# Designing an antibody against a PEP-CTERM sorting domain-containing protein

The target is a PEP-CTERM sorting domain-containing protein from a Phycisphaeraceae bacterium.

Target sequence: MSRFFAIAALMSLAGAMPASAGINTLAYLQEVDNTSANAEVPGFSSMYDTWDLMIVVDAGDDWHSTYAFAETTGFYFYDYPNFVGDVPVPGLWSVFPASEYDSYYMNPEGLIAPLFFAQGPITFENHKEAEWYDDPPNGGAGVYAIARYTIPEGEYLYVDGWHTSVNSGGDIIPFHVDNSVPAPGSLLLLSMGSLAIRRRR

Starting antibody Fv, with heavy (HC) and light (LC) chains each numbered sequentially: VH: QVQLVESGAEVKKPGSSVKVSCKASGGTSNKYSISWVRQAPGRGLEWMGRFKPSFGMANYAQNFPGRVTITADKSTSTVYMELRSLTSDDTAVYYCARQGKRNPFYVWGQGTMVTVSS VL: AIRMTQSPSTLSASVGDRVTITCRASQTVYRVLAWYQQKPGKAPKLLIYDASTLHSGVPSRFSGSGSGTEFTLTISSLQPDDFATYYCQQGGSGKSFTFGQGTRLEIK

Here is the predicted structure of the unmutated complex.
Amino acid sequence: MSRFFAIAALMSLAGAMPASAGINTLAYLQEVDNTSANAEVPGFSSMYDTWDLMIVVDAGDDWHSTYAFAETTGFYFYDYPNFVGDVPVPGLWSVFPASEYDSYYMNPEGLIAPLFFAQGPITFENHKEAEWYDDPPNGGAGVYAIARYTIPEGEYLYVDGWHTSVNSGGDIIPFHVDNSVPAPGSLLLLSMGSLAIRRRR
Amino acid sequence: QVQLVESGAEVKKPGSSVKVSCKASGGTSNKYSISWVRQAPGRGLEWMGRFKPSFGMANYAQNFPGRVTITADKSTSTVYMELRSLTSDDTAVYYCARQGKRNPFYVWGQGTMVTVSS
Amino acid sequence: AIRMTQSPSTLSASVGDRVTITCRASQTVYRVLAWYQQKPGKAPKLLIYDASTLHSGVPSRFSGSGSGTEFTLTISSLQPDDFATYYCQQGGSGKSFTFGQGTRLEIK
């Protein structure tokens, strides 16, 4: 299971959503079914909501970096006990299902692909902040989860930041997303016309 | 349907403390927060703090440093707010309210009048 | 803490009028803003949450709009039951849930 745009039609993401081709990325929050964690931690899915930060990468481009500041009205971001990790460890998920829903950062090239941090990760109470990147960038066009945030159930989450891509040439592409805005439907993502849609598992 | 019923009115002297109860009955899951909000006569609403039952944790407004404690008794579905070191400026109606998804206050108690006078 | 400022403080209007109340936040609360109605001696009632979503049982003459730092509550045709005090409340800043100072809507 486990990897989007109609730029002009995505009113719920912001009134200023870009229509430009090439270096623009669309960002949004996608709710993730975390009920598999209940096998390890009874009641996990009734205590926590899990959200992925998604990006849409245009045809002919590669994601390079993201800076994100995330804050929740909950008490803290969930952090799986006994692991000091800011990247996924998929080999553990069959044994420790709740560890799949740790809060972490991801590379479009794959869950085990190397990921580098220019800043952070920092977690302090109800906020997380990091700048992470791919080197060399090689993820290609598609729709990817690049961060996972697990928070107390029913709470508000927002993420402010920016992306860069190979085609952005060092220029940042700002984004502001929150969990009060519905994720775009798959038809809206296909209307970009230039991207292959990949769903994360 | 959720209902919140608060304890009765209180008259207190300056320097003392007050403990107001809020009993929840009916309806929905107890995972959402219970907040305390006060309103001085003729004045607006002031959030004081909240308790989230699923985590057993509270957080507080910064304008009540060290003066407010919010606790709960799960067996009676009751949340308590204690305000210490009372002054006449603490004379107000004290409401409890249940927060919904993304923090609106969707159900309110009837309010408890606390009067602080010598 | 985020400061919430309402305008006007008092508004006089007649039955049938269209009225608008504005709420401004000192920093963005995105869309996480609620509106309440309060009558004397009563607890507030939720009208609108997430800036524009009507709470169950609220008449359709009430509507909300806005995002970021500026929000409006509109009553399209006032009824006698609508004369009350109105409050906005932000739920999007991590450690606090602050209210505007209130707008009293009076009969003209």

All structures and binding effects described here are predicted by computation, not measured.

## 1. What happens with histidine at HC 52?

The first mutant is HC Lys52His. In CDR-H2, the lysine rests against target Phe75, forms a salt bridge with target Glu155 and hydrogen-bonds to the backbone of target Glu153.

The result is a large predicted loss, so the starting design stays. The model cannot place this mutant reliably on the target. Histidine is shorter and mostly neutral, and probably cannot replace lysine beside these acidic residues.

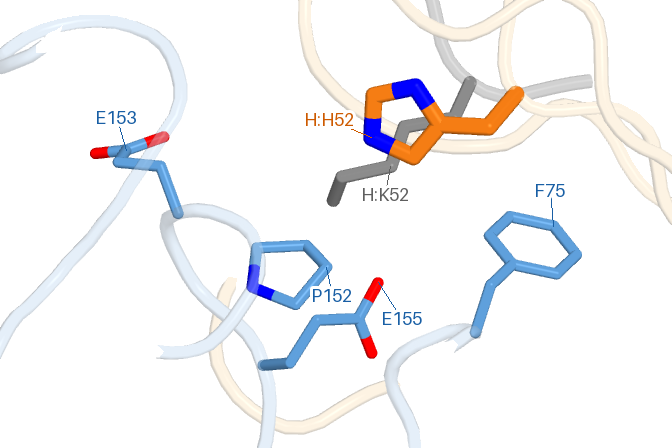
HC Lys52His, with the old side chain in gray, the new one in orange, and target Phe75, Pro152, Glu153 and Glu155 in blue. The close-ups each come from a single predicted structure, whose polar contacts are dashed; a bond that most other predictions lack is treated as absent in the text.

## 2. How does lysine fare at LC 92?

LC Gly92Lys adds a long side chain to CDR-L3, where glycine only grazes target Thr73, Tyr156 and Tyr158.

The mutation is predicted to improve binding, and this becomes the best design so far. Lys92 lies against both tyrosines, although the salt bridge from LC Lys95 to target Glu125 disappears. Covering aromatic surface with lysine's hydrocarbon stem plausibly outweighs that cost.

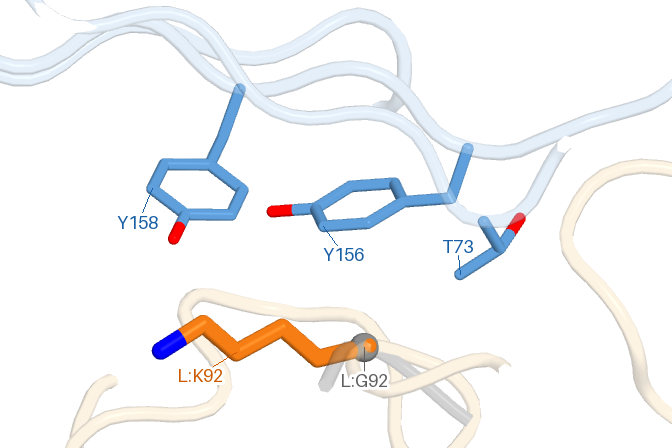
LC Gly92Lys with target Thr73, Tyr156 and Tyr158.

## 3. Are arginine and lysine interchangeable at HC 102?

HC Arg102Lys keeps a positive charge in CDR-H3. The arginine contacts target Tyr156, Asn179 and Ser180, and hydrogen-bonds to the backbones of target Gly154 and Asn179.

This mutant is less likely to bind, by the model, so arginine stays. Lysine makes the same contacts, leaving the difference unexplained, though arginine's broad, flat tip may fit the surface better.

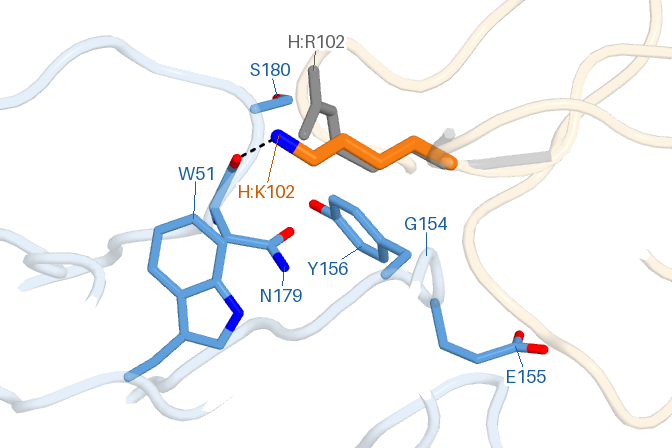
HC Arg102Lys with target Trp51, Gly154, Glu155, Tyr156, Asn179 and Ser180.

## 4. What do slightly larger residues do at LC 93 and 94?

LC Ser93Asn/Gly94Ala changes two CDR-L3 residues that each just brush target Thr73.

The pair is predicted to stabilize the complex and is carried forward. Ala94 now packs against Thr73 as LC Phe97 eases away from it, while Asn93 remains peripheral. HC Phe55 also picks up target Phe75. Alanine's methyl group may fill a small gap and stiffen the loop, but neither mutation is tested alone.

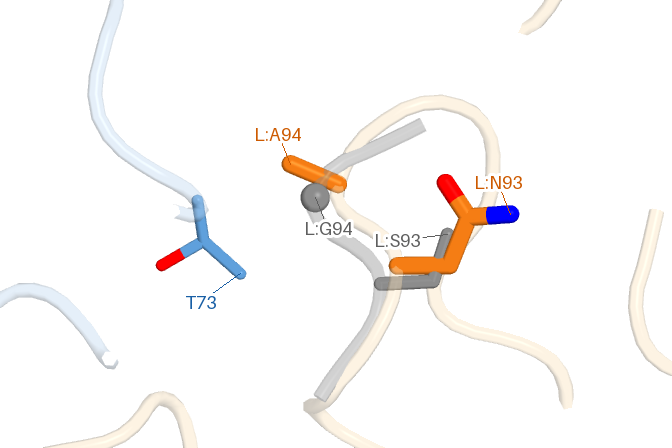
LC Ser93Asn/Gly94Ala with target Thr73.

## 5. What about glutamate at HC 57 with glycine at LC 94?

This mutant combines HC Met57Glu with LC Ala94Gly. The methionine sits against target Phe75, and the alanine against target Thr73.

The model predicts a large loss, and both mutations are dropped. No dependable binding pose emerges. Earlier designs tolerate Gly94, so suspicion falls on placing a negative charge against an aromatic ring on an acidic target, though that effect is not isolated.

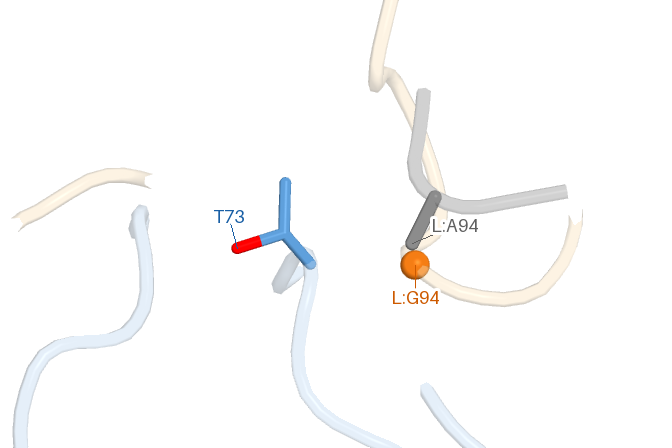
LC Ala94Gly with target Thr73.

## 6. Does asparagine suit LC 97?

LC Phe97Asn replaces a CDR-L3 ring that now has only glancing contact with target Thr73.

It is predicted to impair binding severely, so phenylalanine stays. The mutant has no convincing placement on the target, which the loss of so faint a contact hardly explains. The ring may instead support the loop or the junction between the antibody chains.

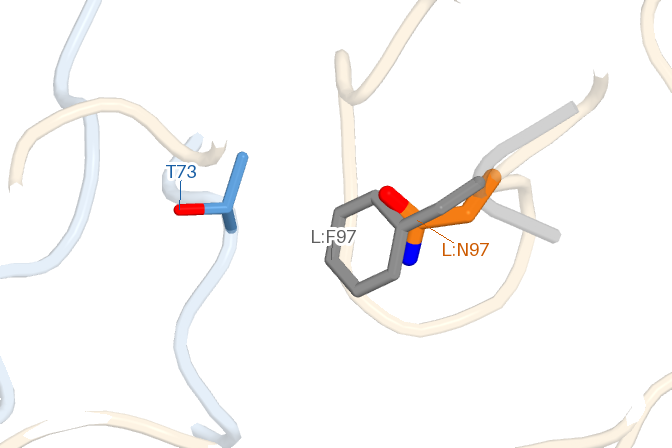
LC Phe97Asn with target Thr73.

## 7. How does threonine fare at HC 102?

HC Arg102Thr puts a short, branched residue where arginine reaches target Gly154, Tyr156, Asn179 and Ser180.

The complex is predicted to be greatly destabilized, and the mutation is discarded. Thr102 touches only Tyr156. HC Lys101 takes over contacts with Asn179, but HC Tyr32 and Lys52 lose their bonds to target Glu153. Together with the lysine mutant, this suggests that both arginine's reach and its shape matter.

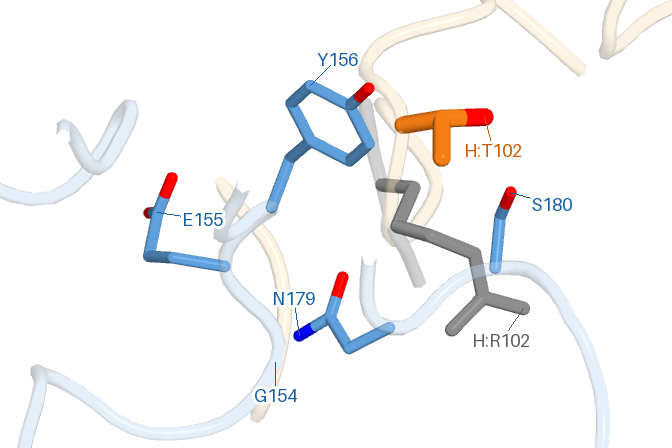
HC Arg102Thr with target Gly154, Glu155, Tyr156, Asn179 and Ser180.

## 8. What do histidine at HC 31 and tyrosine at LC 97 bring?

HC Lys31His comes paired with LC Phe97Tyr. The CDR-H1 lysine skims target Glu153, and the phenylalanine skims target Thr73.

By the model, this mutant is far less likely to bind, and it is set aside. His31 contacts Glu153 and hydrogen-bonds to the backbone of target Ser46, while Tyr97 makes no lasting contact. Meanwhile, HC Tyr32 loses its hold on target Glu153 and Gly154. The new bond may come at the expense of existing ones, or Tyr97's hydroxyl may disturb the antibody's own packing.

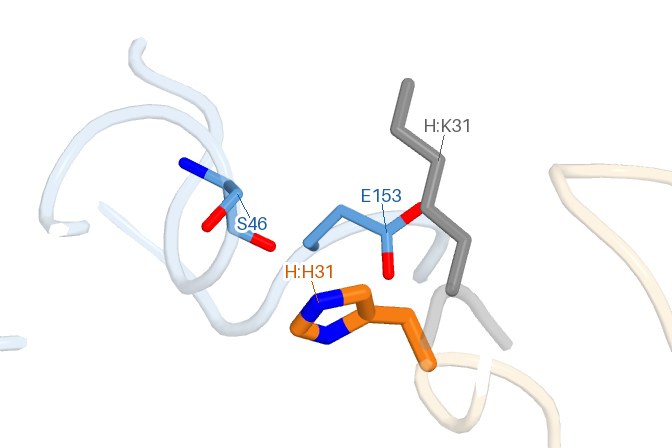
HC Lys31His with target Ser46 and Glu153.

## 9. What if LC 30 shrinks while LC 92 grows?

The next mutant is LC Tyr30Thr/Lys92Trp. Both original residues lie against target Tyr156 and Tyr158. Tyr30, in CDR-L1, also touches target His176 and hydrogen-bonds to target Asp160.

A large predicted loss leaves the best design so far unchanged. The model finds no reliable pose. Threonine is probably too short to stand in for tyrosine, and tryptophan may crowd the site; either could be responsible.

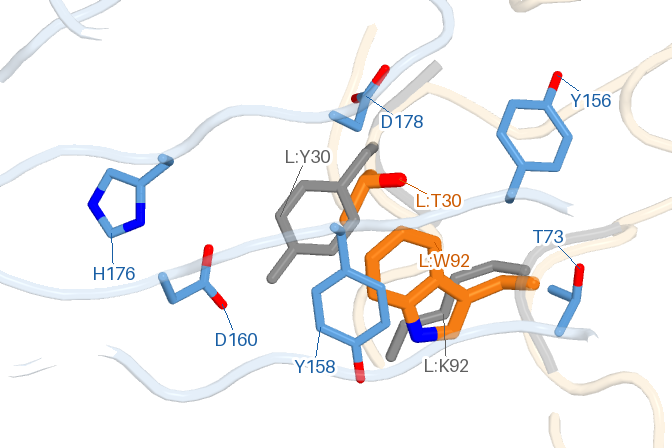
LC Tyr30Thr/Lys92Trp with target Thr73, Tyr156, Tyr158, Asp160, His176 and Asp178.

## 10. How do histidine at HC 50 and aspartate at LC 30 fare?

HC Arg50His joins LC Tyr30Asp. The CDR-H2 arginine forms a salt bridge with target Glu155 and a hydrogen bond to the backbone of target Thr73. The tyrosine spans the aromatic patch and bonds to target Asp160.

Predicted binding is badly impaired, so neither is kept. Again the pose is uncertain. Histidine likely gives up the salt bridge, and aspartate could repel Asp160, but their effects cannot be separated.

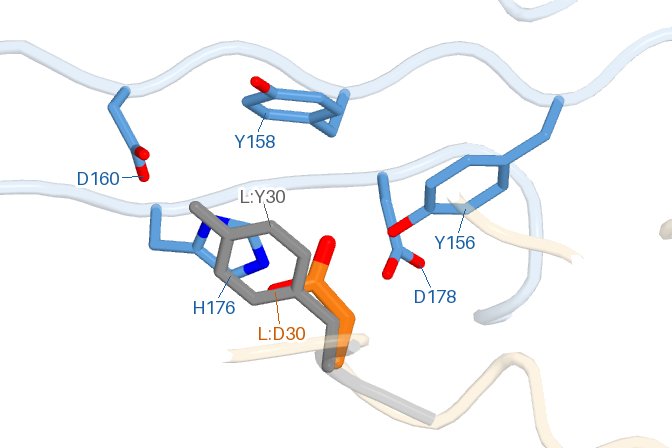
LC Tyr30Asp, overlaid on the earlier design's pose, with target Tyr156, Tyr158, Asp160, His176 and Asp178.

## 11. What about arginine at HC 52 with aspartate at LC 93?

This mutant carries HC Lys52Arg and LC Asn93Asp. Lys52 now touches target Phe75 and Pro152 and forms salt bridges with both target Glu153 and Glu155. Asn93 only brushes target Thr73.

The pair is predicted to destabilize the complex sharply and is dropped. Arg52 keeps Phe75 and Glu155 but loses Pro152 and Glu153, and Asp93 has no steady partner. Arginine may be too bulky for lysine's niche, although the added negative charge could also contribute.

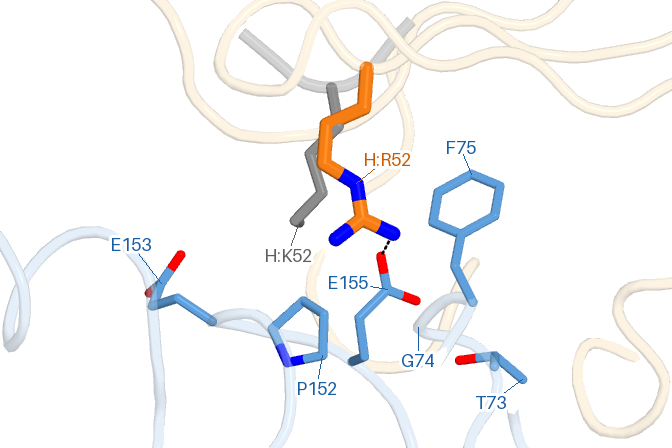
HC Lys52Arg with target Thr73, Gly74, Phe75, Pro152, Glu153 and Glu155.

## 12. What does asparagine do at HC 55 and LC 50?

HC Phe55Asn is combined with LC Asp50Asn. The CDR-H2 phenylalanine nestles among target Met47, Tyr48, Phe75, Tyr76 and Pro152. The CDR-L2 aspartate grazes target Ser180.

This is a large predicted loss, and both original residues stay. Asn55 loses Met47 and Tyr48 and only skims the others, while LC Asn50 grazes Ser180 as before. A small polar residue on a hydrophobic patch is the likelier cause, though it is not tested alone.

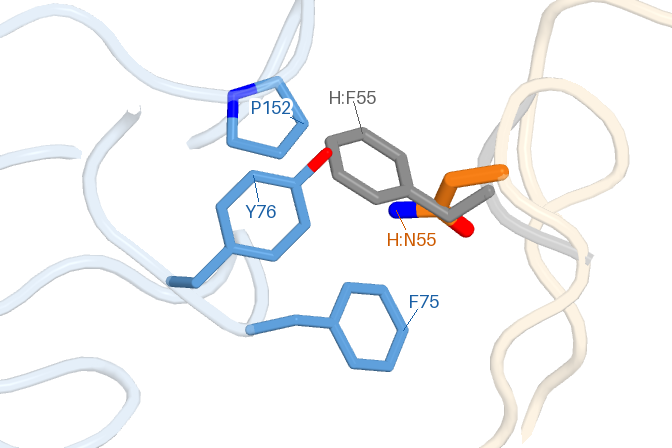
HC Phe55Asn, with the old binder overlaid on the new pose, beside target Phe75, Tyr76 and Pro152.

## 13. How does leucine fare at LC 91?

LC Gly91Leu adds bulk to CDR-L3, where glycine makes marginal contact with target Thr73 and Tyr156.

The mutation is predicted to impair binding, so the best design so far stands. Leucine adds no target contact, and HC Tyr32, Lys52 and Phe55 each lose one. The extra bulk may shift how the antibody sits.

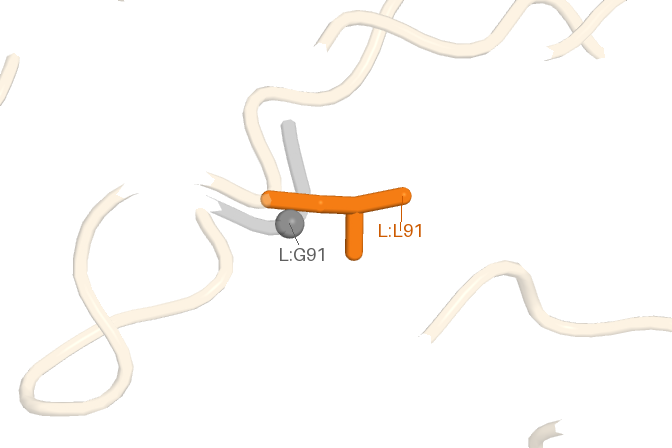
LC Gly91Leu, with no target residue near enough to be shown.

## 14. What about leucine at both HC 55 and LC 91?

Here HC Phe55Leu accompanies LC Gly91Leu. The phenylalanine covers the hydrophobic patch around target Phe75, while the glycine lies near target Thr73 and Tyr156.

Together they give a predicted gain, and both are carried forward. Leu55 keeps all of phenylalanine's partners, and Leu91 only brushes Thr73. HC Arg50 gains contact with Phe75 and LC Lys95 regains target Glu125, though LC Tyr30 and Lys92 leave Tyr156.

Since Leu91 alone is a predicted loss, Leu55 makes the difference in this background, perhaps by letting the antibody settle more comfortably. Whether it would help without Leu91 is untested.

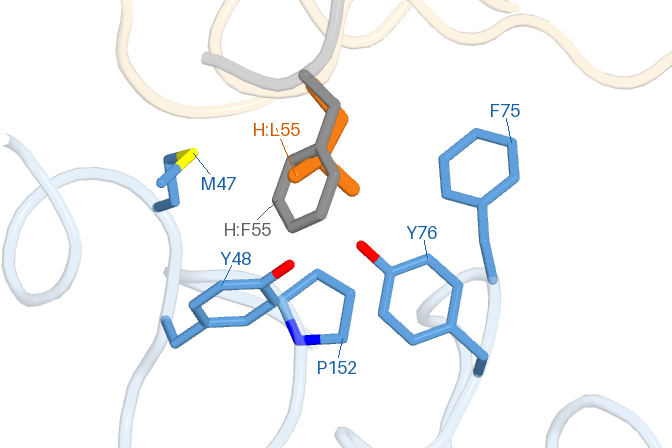
HC Phe55Leu with target Met47, Tyr48, Phe75, Tyr76 and Pro152.

## 15. Does phenylalanine suit HC 59?

HC Asn59Phe introduces a ring in CDR-H2, where asparagine rests against target Phe75.

The mutant is much less likely to bind, by the model, so asparagine stays. Phe59 still touches Phe75 and HC Lys31 gains target Glu153, but HC Tyr32 and Lys52 lose contacts with that same glutamate. The larger ring may nudge the heavy chain out of position.

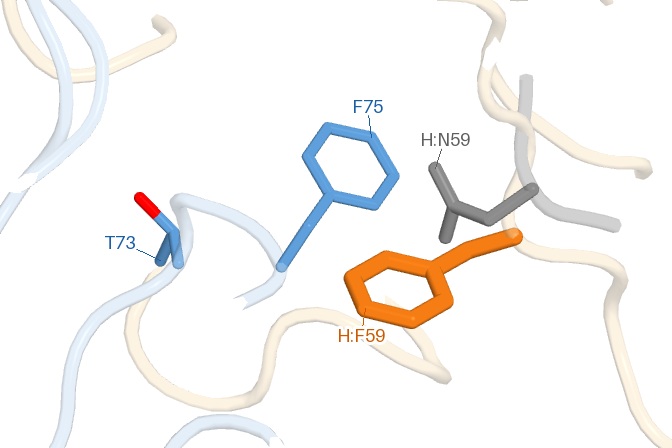
HC Asn59Phe with target Thr73 and Phe75.

## What does this target want from a binder?

The best design overall is mutant 14, carrying HC Phe55Leu and LC Gly91Leu/Gly92Lys/Ser93Asn/Gly94Ala. Its modelled interface is confident, and its predicted binding is far better than the starting design's.

Final sequences: VH: QVQLVESGAEVKKPGSSVKVSCKASGGTSNKYSISWVRQAPGRGLEWMGRFKPSLGMANYAQNFPGRVTITADKSTSTVYMELRSLTSDDTAVYYCARQGKRNPFYVWGQGTMVTVSS VL: AIRMTQSPSTLSASVGDRVTITCRASQTVYRVLAWYQQKPGKAPKLLIYDASTLHSGVPSRFSGSGSGTEFTLTISSLQPDDFATYYCQQLKNAKSFTFGQGTRLEIK

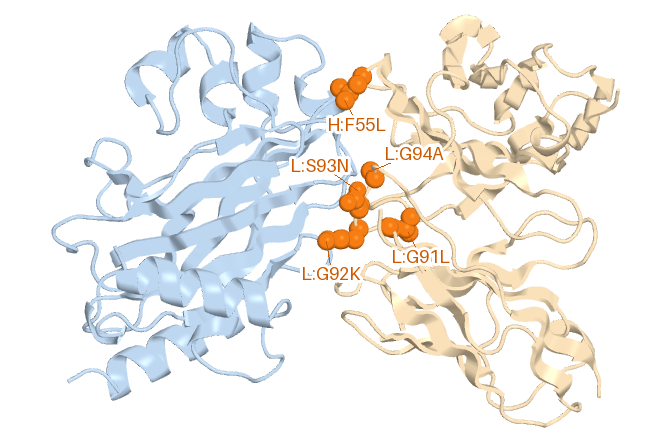
The final complex, with the target in pale blue, the antibody in pale orange and side chains changed from the start as orange spheres.

The predictions favor positive charges of particular shapes in the heavy chain: HC Arg50 and Lys52 at target Glu155, with Lys52 also reaching Glu153, and HC Arg102 along target Tyr156, Asn179 and Ser180. HC Tyr32 and Ser54 add hydrogen bonds to Glu153. Around target Phe75, the model prefers hydrophobic HC Leu55 and Met57 beside a compact Asn59.

In the light chain, the favored arrangement has Tyr30 bonded to target Asp160, Lys92 against target Tyr158, a small Ala94 on target Thr73 and Lys95 paired with target Glu125. LC Phe97 seems worth keeping despite its minimal target contact.

The predictions argue against shortening the basic residues, assuming lysine and arginine are equivalent, or putting polar residues at HC 55 and 57, though some of that evidence comes from paired mutations. They also discourage added bulk that disturbs the contacts with target Glu153, which weaken in many of the predicted losses.